The target is a LIM zinc-binding domain-containing protein from Janthinobacterium.

Target sequence: MPLDNRQADAAMPALVLLEIDPAVVVNGERHDDVYVAEDVRTYGAMRETCPMCIGKHLQLVLRQKDVRLAHLFCANCTRCYDARFADGSSALNY

Starting minibinder sequence: GLKVNKIYQIGPKFLIVEFNEPPALVFRRDGNDVYASLSDNKKFEKFPKELRDLIKKLVDKGFKPISKEDKKKLLELLKKYGKNIDKLEKFLFQ

Backbone model:
Amino acid sequence: MPLDNRQADAAMPALVLLEIDPAVVVNGERHDDVYVAEDVRTYGAMRETCPMCIGKHLQLVLRQKDVRLAHLFCANCTRCYDARFADGSSALNY
Amino acid sequence: GLKVNKIYQIGPKFLIVEFNEPPALVFRRDGNDVYASLSDNKKFEKFPKELRDLIKKLVDKGFKPISKEDKKKLLELLKKYGKNIDKLEKFLFQ
């Protein structure tokens, strides 16, 4: 079931957040099934919040190996997401 | 003093203004709307006061698009800190 990130701002469309492996998005190490991100550069907070971390706004990041792809990153739990509109098209990338 | 170091676009939706001091200003286009944010959630206390005041307005709570008036103010202000801001102007207004 895709994760819904509905905000109180009704004028803005809700985005569907699809979790992706943080190892392909940010540098880091995997420890005991937890990914510990390292040297993450962020490009701003989004209105969307992490589905797993109450009140934690997701941070815009660029994939470390391909700077033309943007993703969302939770600085609290290190989970990473793609953001999609309801029709499946990317909200961050073209 | 503060100077614009580099202005570059990442895909069709992101434009980044880097200064000789952190943070960078990040602009995201979503349709006709443009949103502002700061890289790495860093403080901008070293920026001149007039720039700090405008940045606070642009990135303040609510994640609202930049008004046409504030786009104009931003361009005029940034001309004081850098030469080739044409990329930013084109991005902000189309």

None of these binders has been made or tested, so every structure and binding effect is a computed prediction.

Problem: Is the binder substitution N41H enhancing, neutral or detrimental for predicted affinity?

Solution: Strongly detrimental, so the starting sequence remains the working design. The binder's loop residue Asn41 hydrogen-bonds to target Gln59. With histidine there, no reliable complex emerges, leaving the cause uncertain.

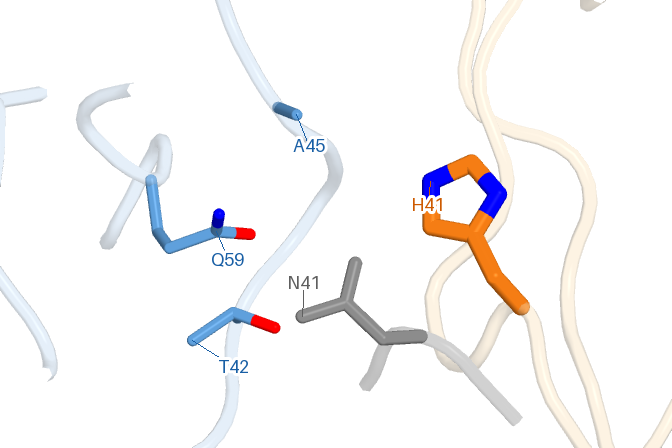
N41H overlaid on the earlier pose, with the old side chain gray, the new one orange, and target Thr42, Ala45 and Gln59 blue. The close-ups each come from a single predicted structure, whose polar contacts are dashed; the text follows the consensus of the predictions, so the two can differ.

Problem: Will F14V, R28K, S37T and N41D together let the binder engage the target more strongly?

Solution: Yes, far more strongly in the prediction, and all four enter the working design. On binder strand 3, Arg28 rests against target Met46; Lys28 keeps that contact, reaches Leu60 and hydrogen-bonds to the backbone of Tyr43, Gly44 and Ala45. Its ammonium group plausibly suits this target loop's carbonyl oxygens.

On strand 4, Thr37 retains serine's bond to the target's Tyr43 backbone and adds packing against Gly44. Binder Asp41 trades target Gln59 for a salt bridge with Arg41, while the smaller Val14 on strand 2 keeps target Leu60 but releases Ala70 and Leu92. The pose also shifts, and no single substitution can take the credit.

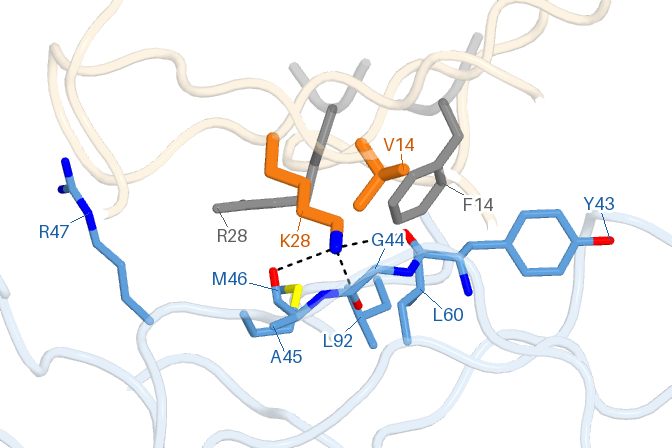
R28K and F14V, with target Tyr43 through Arg47, Leu60 and Leu92.

Problem: What is the verdict on D33E, S39Q, D40E and F63L?

Solution: Highly detrimental to predicted binding, and the set is dropped. Beforehand, binder Asp33 grazes target Arg47, Ser39 lies against Tyr43, Asp40 bonds to Thr42, and Phe63 covers a patch around Met46. Lengthening three side chains and removing a ring may spoil that fit, but there is no dependable pose to show how.

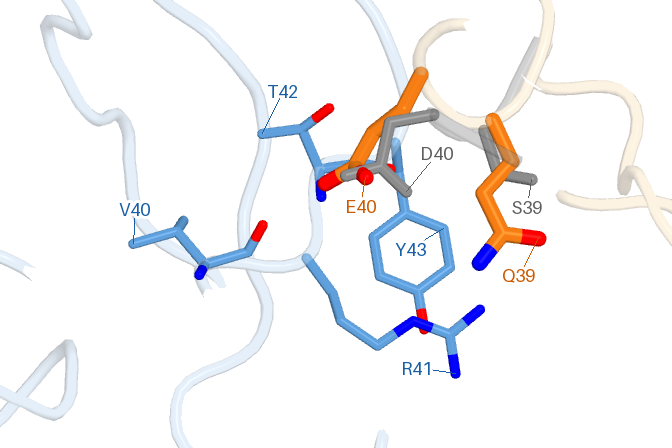
D40E and S39Q overlaid on the earlier pose, beside target Val40 through Tyr43.

Problem: Does K6E undermine what the working design already does well?

Solution: No, it builds on it, improving predicted binding, and is kept. Lys6 on binder strand 1 has no steady partner, whereas Glu6 forms a salt bridge with target Arg68, and binder Tyr8 now settles against that arginine too. Complementary charge likely explains the gain.

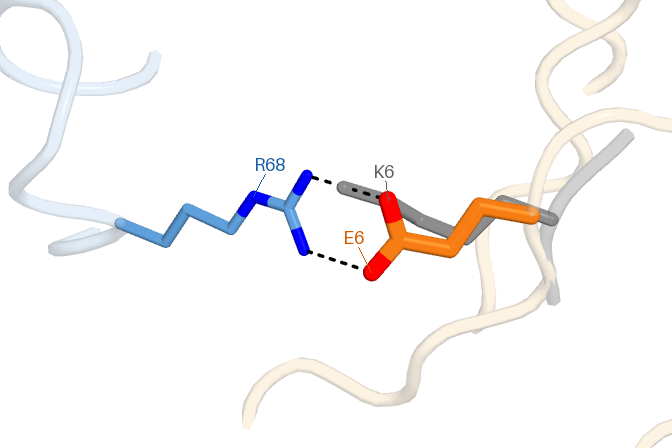
K6E beside target Arg68.

Problem: In your view, does T37N make the binder stick better?

Solution: No, predicted binding worsens, so Thr37 stays. Binder Asn37 still meets target Gly44 but loses the hydrogen bond to the Tyr43 backbone. Serine and threonine both make that bond, suggesting that a short hydroxyl side chain has the necessary reach.

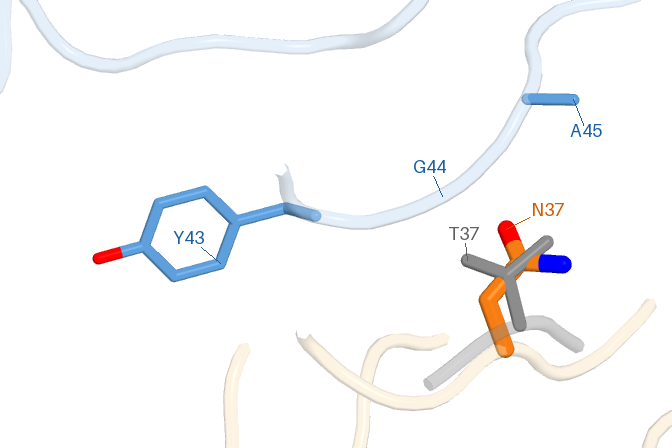
T37N with target Tyr43, Gly44 and Ala45.

Problem: How would you classify V34I: enhancing, neutral or detrimental?

Solution: Neutral for predicted affinity, and it is not adopted. Neither side chain at this strand 4 position holds a steady contact with the target, so the extra carbon appears to offer nothing.

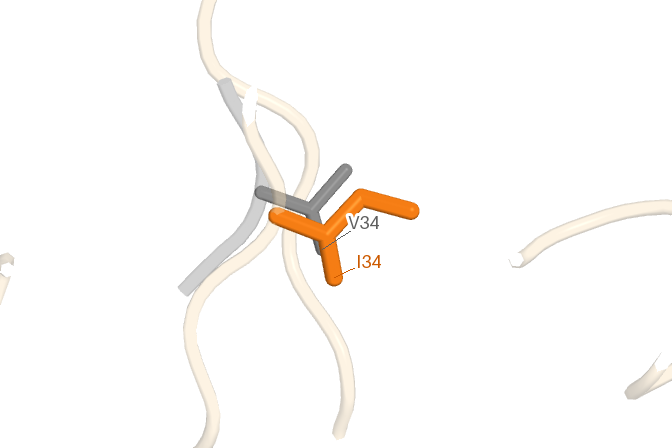
V34I, with no target residue close enough to draw.

Problem: Will K28F let the binder engage more strongly?

Solution: No, far less strongly, as modelled, and Lys28 remains. The ring lies against target Ala45, Met46 and Leu60 but cannot donate lysine's hydrogen bonds to the target backbone. Binder Thr37 and Ser39 also lose their bonds to target Tyr43 and Arg41, respectively. Hydrophobic packing apparently cannot replace this polar network.

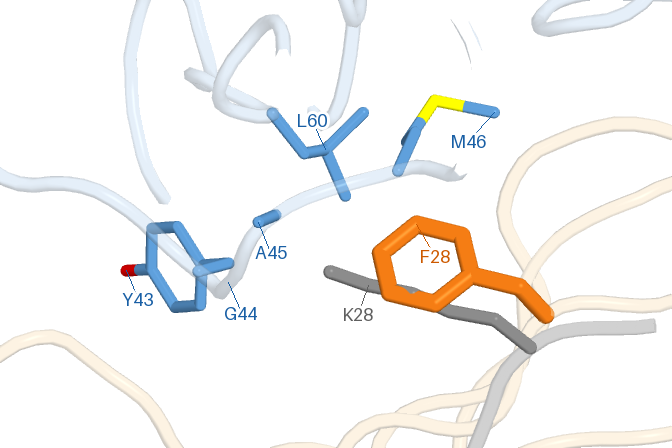
K28F with target Tyr43 through Met46 and Leu60.

Problem: Your verdict on F63I?

Solution: Very detrimental in the prediction, so Phe63 stays. From a binder loop, its ring spans target Ala45, Met46, Arg47 and His57, whereas isoleucine makes no lasting contact. Both are hydrophobic, so the ring's reach and flat face probably matter.

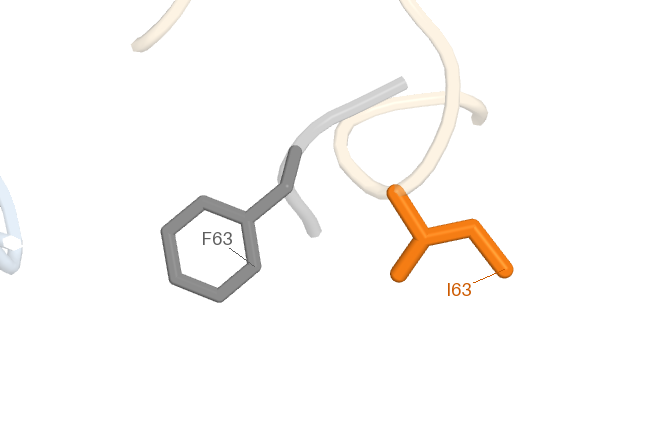
F63I, with the old binder overlaid on the new pose and no target residue near enough to draw.

Problem: Do A24S, D30N, T37N and S39A undermine the working design?

Solution: Yes, predicted binding falls sharply, and none is kept. Binder Ala24 only brushes the target, but the other substitutions remove Asp30's charge, which pairs with target Arg47, and the hydroxyls of Thr37 and Ser39, which bond to target Tyr43 and Arg41. No credible pose results. T37N hurts alone, and the others' share is unknown.

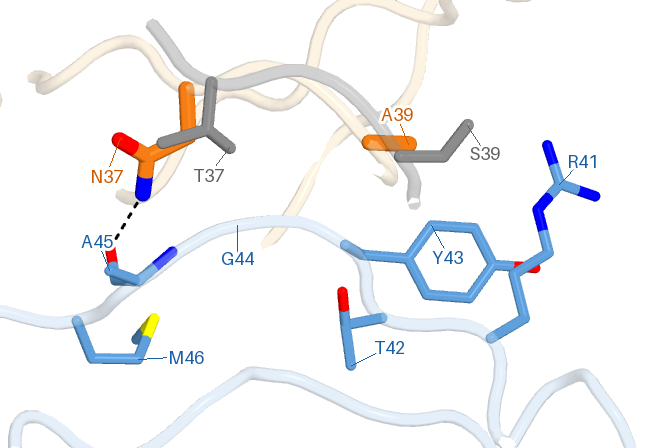
T37N and S39A with target Arg41 through Met46.

Problem: Would you expect E6Y, G11S, Y35E and S39T to make the binder stick better?

Solution: No, computed binding is much worse, and the set is discarded. In the working design, Glu6 pairs with target Arg68, while Gly11, Tyr35 and Ser39 hydrogen-bond to target Leu92, Arg47 and Arg41, respectively. Losing the salt bridge may contribute, but the variant cannot be placed reliably enough to tell.

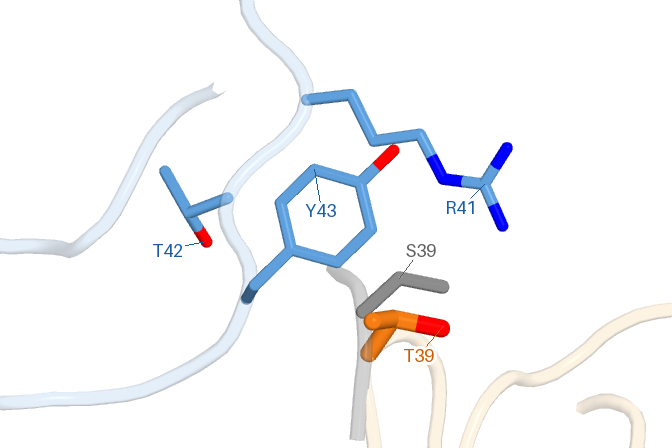
S39T with target Arg41, Thr42 and Tyr43.

Problem: Is L38E enhancing, neutral or detrimental?

Solution: Neutral for modelled affinity, so Leu38 stays. Either residue on binder strand 4 merely skims target Thr42 through Gly44. Elsewhere, binder Asp33 gains a salt bridge with target Arg47 while Gly11 loses its bond to Leu92, changes that may offset each other.

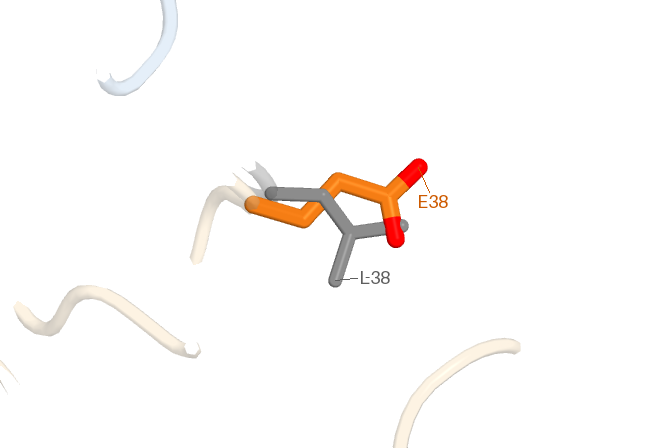
L38E, with no target residue within drawing range.

Problem: Will D40K let the binder engage more strongly?

Solution: No, about as strongly by prediction, and Asp40 is retained. Lysine in this binder loop gives up packing on target Arg41 and Thr42 and a side-chain hydrogen bond, yet preserves the backbone-to-backbone bond with Thr42. That may be why reversing the charge is tolerated.

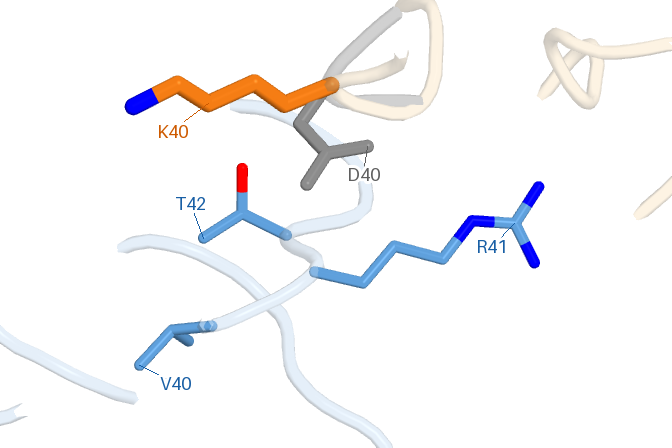
D40K with target Val40, Arg41 and Thr42.

Problem: What is the verdict on P12N, K13G, K28Y and D30N?

Solution: Detrimental to predicted binding, so nothing from this round is kept. The binder's loop residues Asn12 and Gly13 gain backbone bonds to target Tyr94 and Leu92. However, Tyr28 swaps lysine's bonds to the target's Tyr43 through Ala45 backbone for a bond to Arg47, and Asn30 loses the salt bridge with that arginine. The losses seem to outweigh the gains, though no substitution is isolated.

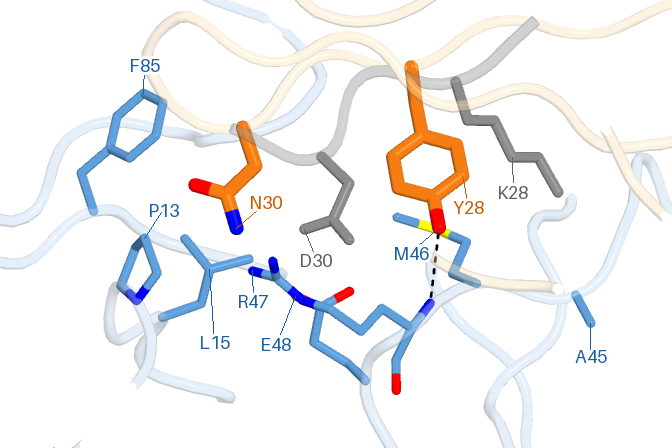
K28Y and D30N with target residues including Ala45, Met46, Arg47 and Glu48.

Problem: Does V26Y undermine the working design?

Solution: Yes, severely in the prediction, and Val26 stays. This small side chain on binder strand 3 sits against target Tyr43. A bulky tyrosine may crowd the site, although no trustworthy pose is available to confirm it.

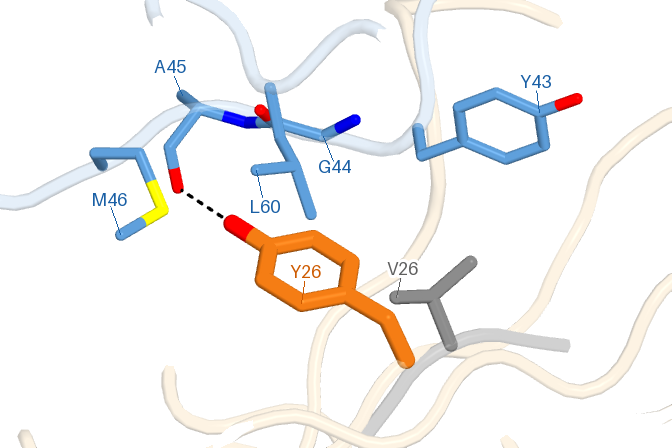
V26Y with target Tyr43 through Met46 and Leu60.

Problem: Do you think Y8W makes the binder stick better?

Solution: Yes, it improves predicted binding and joins the working design. On binder strand 1, Trp8 keeps tyrosine's contact with target Arg68 and also reaches Leu62. Nearby, binder Gln9 and Ile10 gain contacts with target Tyr94. The broader ring plausibly seats this strand better, despite the loss of some polar contacts with target Arg41.

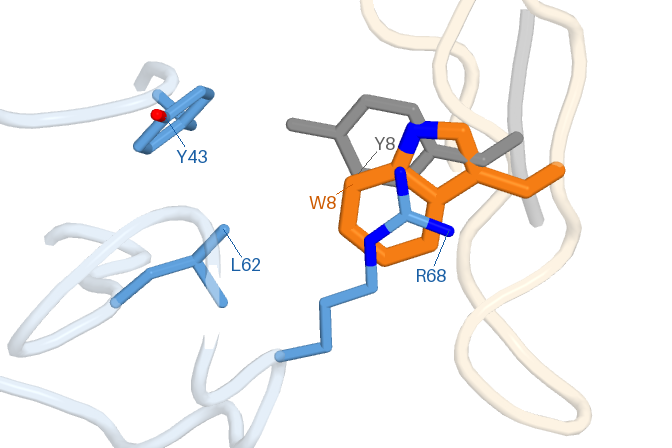
Y8W with target Tyr43, Leu62 and Arg68.

Problem: Would you class T37W as enhancing, neutral or detrimental?

Solution: Strongly detrimental to computed affinity, so Thr37 remains. Tryptophan keeps target Gly44 and adds packing and a hydrogen bond at Ala45, but like asparagine it forfeits the Tyr43 backbone bond. Binder Ile10 also loses target Arg68, Leu69 and Tyr94, suggesting that the bulk disturbs the wider fit.

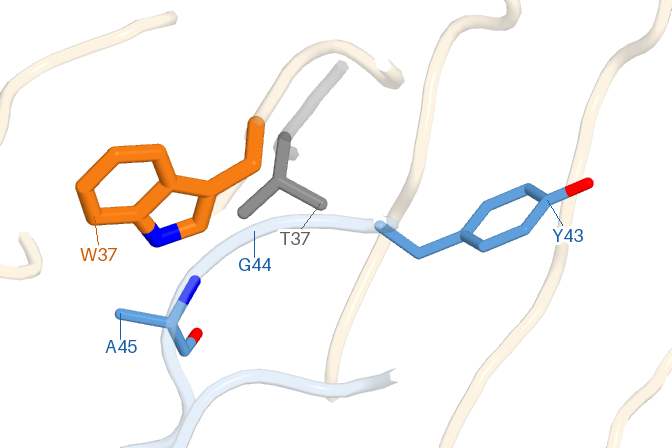
T37W with target Tyr43, Gly44 and Ala45.

Problem: Will E6T, I10Y, V26I and L38K let the binder engage more strongly?

Solution: No, predicted engagement is far weaker, and all are dropped. The binder loses the charge that pairs with target Arg68, and grows bulkier where Ile10 meets target Arg68 through Ala70 and Val26 meets Tyr43. Binder Leu38 bonds to target Gly44 through its backbone, which lysine could also do. Lost charge and crowding are plausible causes, but the pose is unresolved.

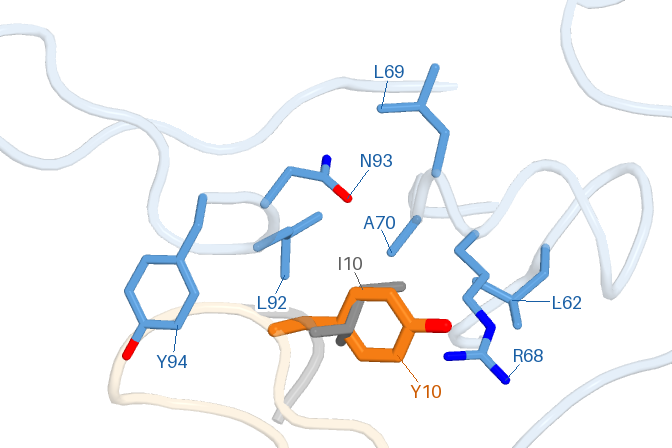
I10Y overlaid on the earlier pose, with target Leu62, Arg68 through Ala70 and Leu92 through Tyr94.

Problem: Your verdict on E6R, P12L, E18G and S39D?

Solution: Highly detrimental as predicted, leaving the working design unchanged. Binder Arg6 and Gly18 lose the salt bridges to target Arg68 and Lys65, and Leu12 keeps target Phe85 but releases Ala91 and Tyr94. Binder Asp39 gains a salt bridge with target Arg41, apparently too little compensation.

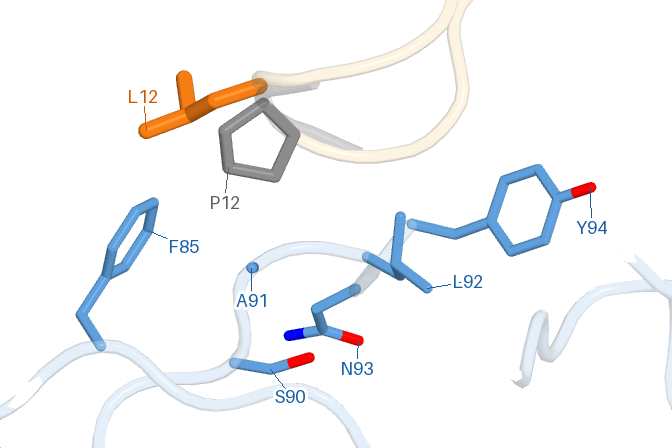
P12L with target Phe85 and Ser90 through Tyr94.

The best design overall carries K6E, Y8W, F14V, R28K, S37T and N41D. Its interface is confidently modelled, and it is predicted to bind far better than the start.

Final sequence: GLKVNEIWQIGPKVLIVEFNEPPALVFKRDGNDVYATLSDDKKFEKFPKELRDLIKKLVDKGFKPISKEDKKKLLELLKKYGKNIDKLEKFLFQ

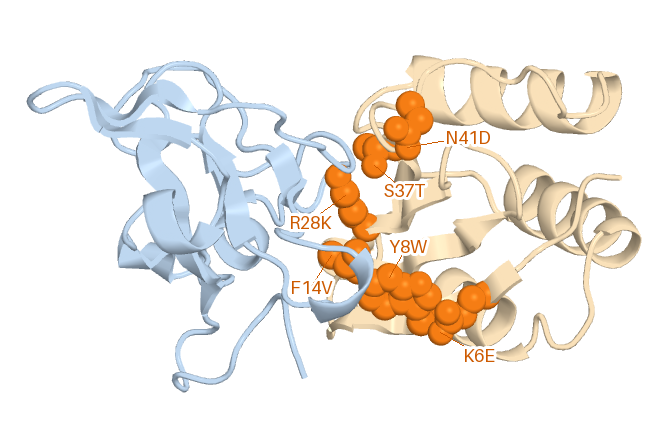
The final complex, with the target pale blue, the binder pale orange and side chains that differ from the start as orange spheres.

What does this target want from a binder? The predictions favor hydrogen bonds to its loop backbone from Tyr43 to Ala45, supplied by binder Lys28 and a small hydroxyl side chain at position 37. Around these, they favor a compact Val26 against target Tyr43 and an aromatic Phe63 over the Met46 patch. On binder strand 1, they favor an acidic Glu6 facing target Arg68 and a broad Trp8 reaching Leu62.

Binder Glu18, Asp30 and Asp41 also complement target Lys65, Arg47 and Arg41, though their individual worth is not isolated. Binder positions 34, 38 and 40 tolerate the single substitutions tried. The predictions argue against aromatic rings at binder positions 26, 28 and 37, asparagine at 37, histidine at 41, positive charge at 6, and removing the ring at 63.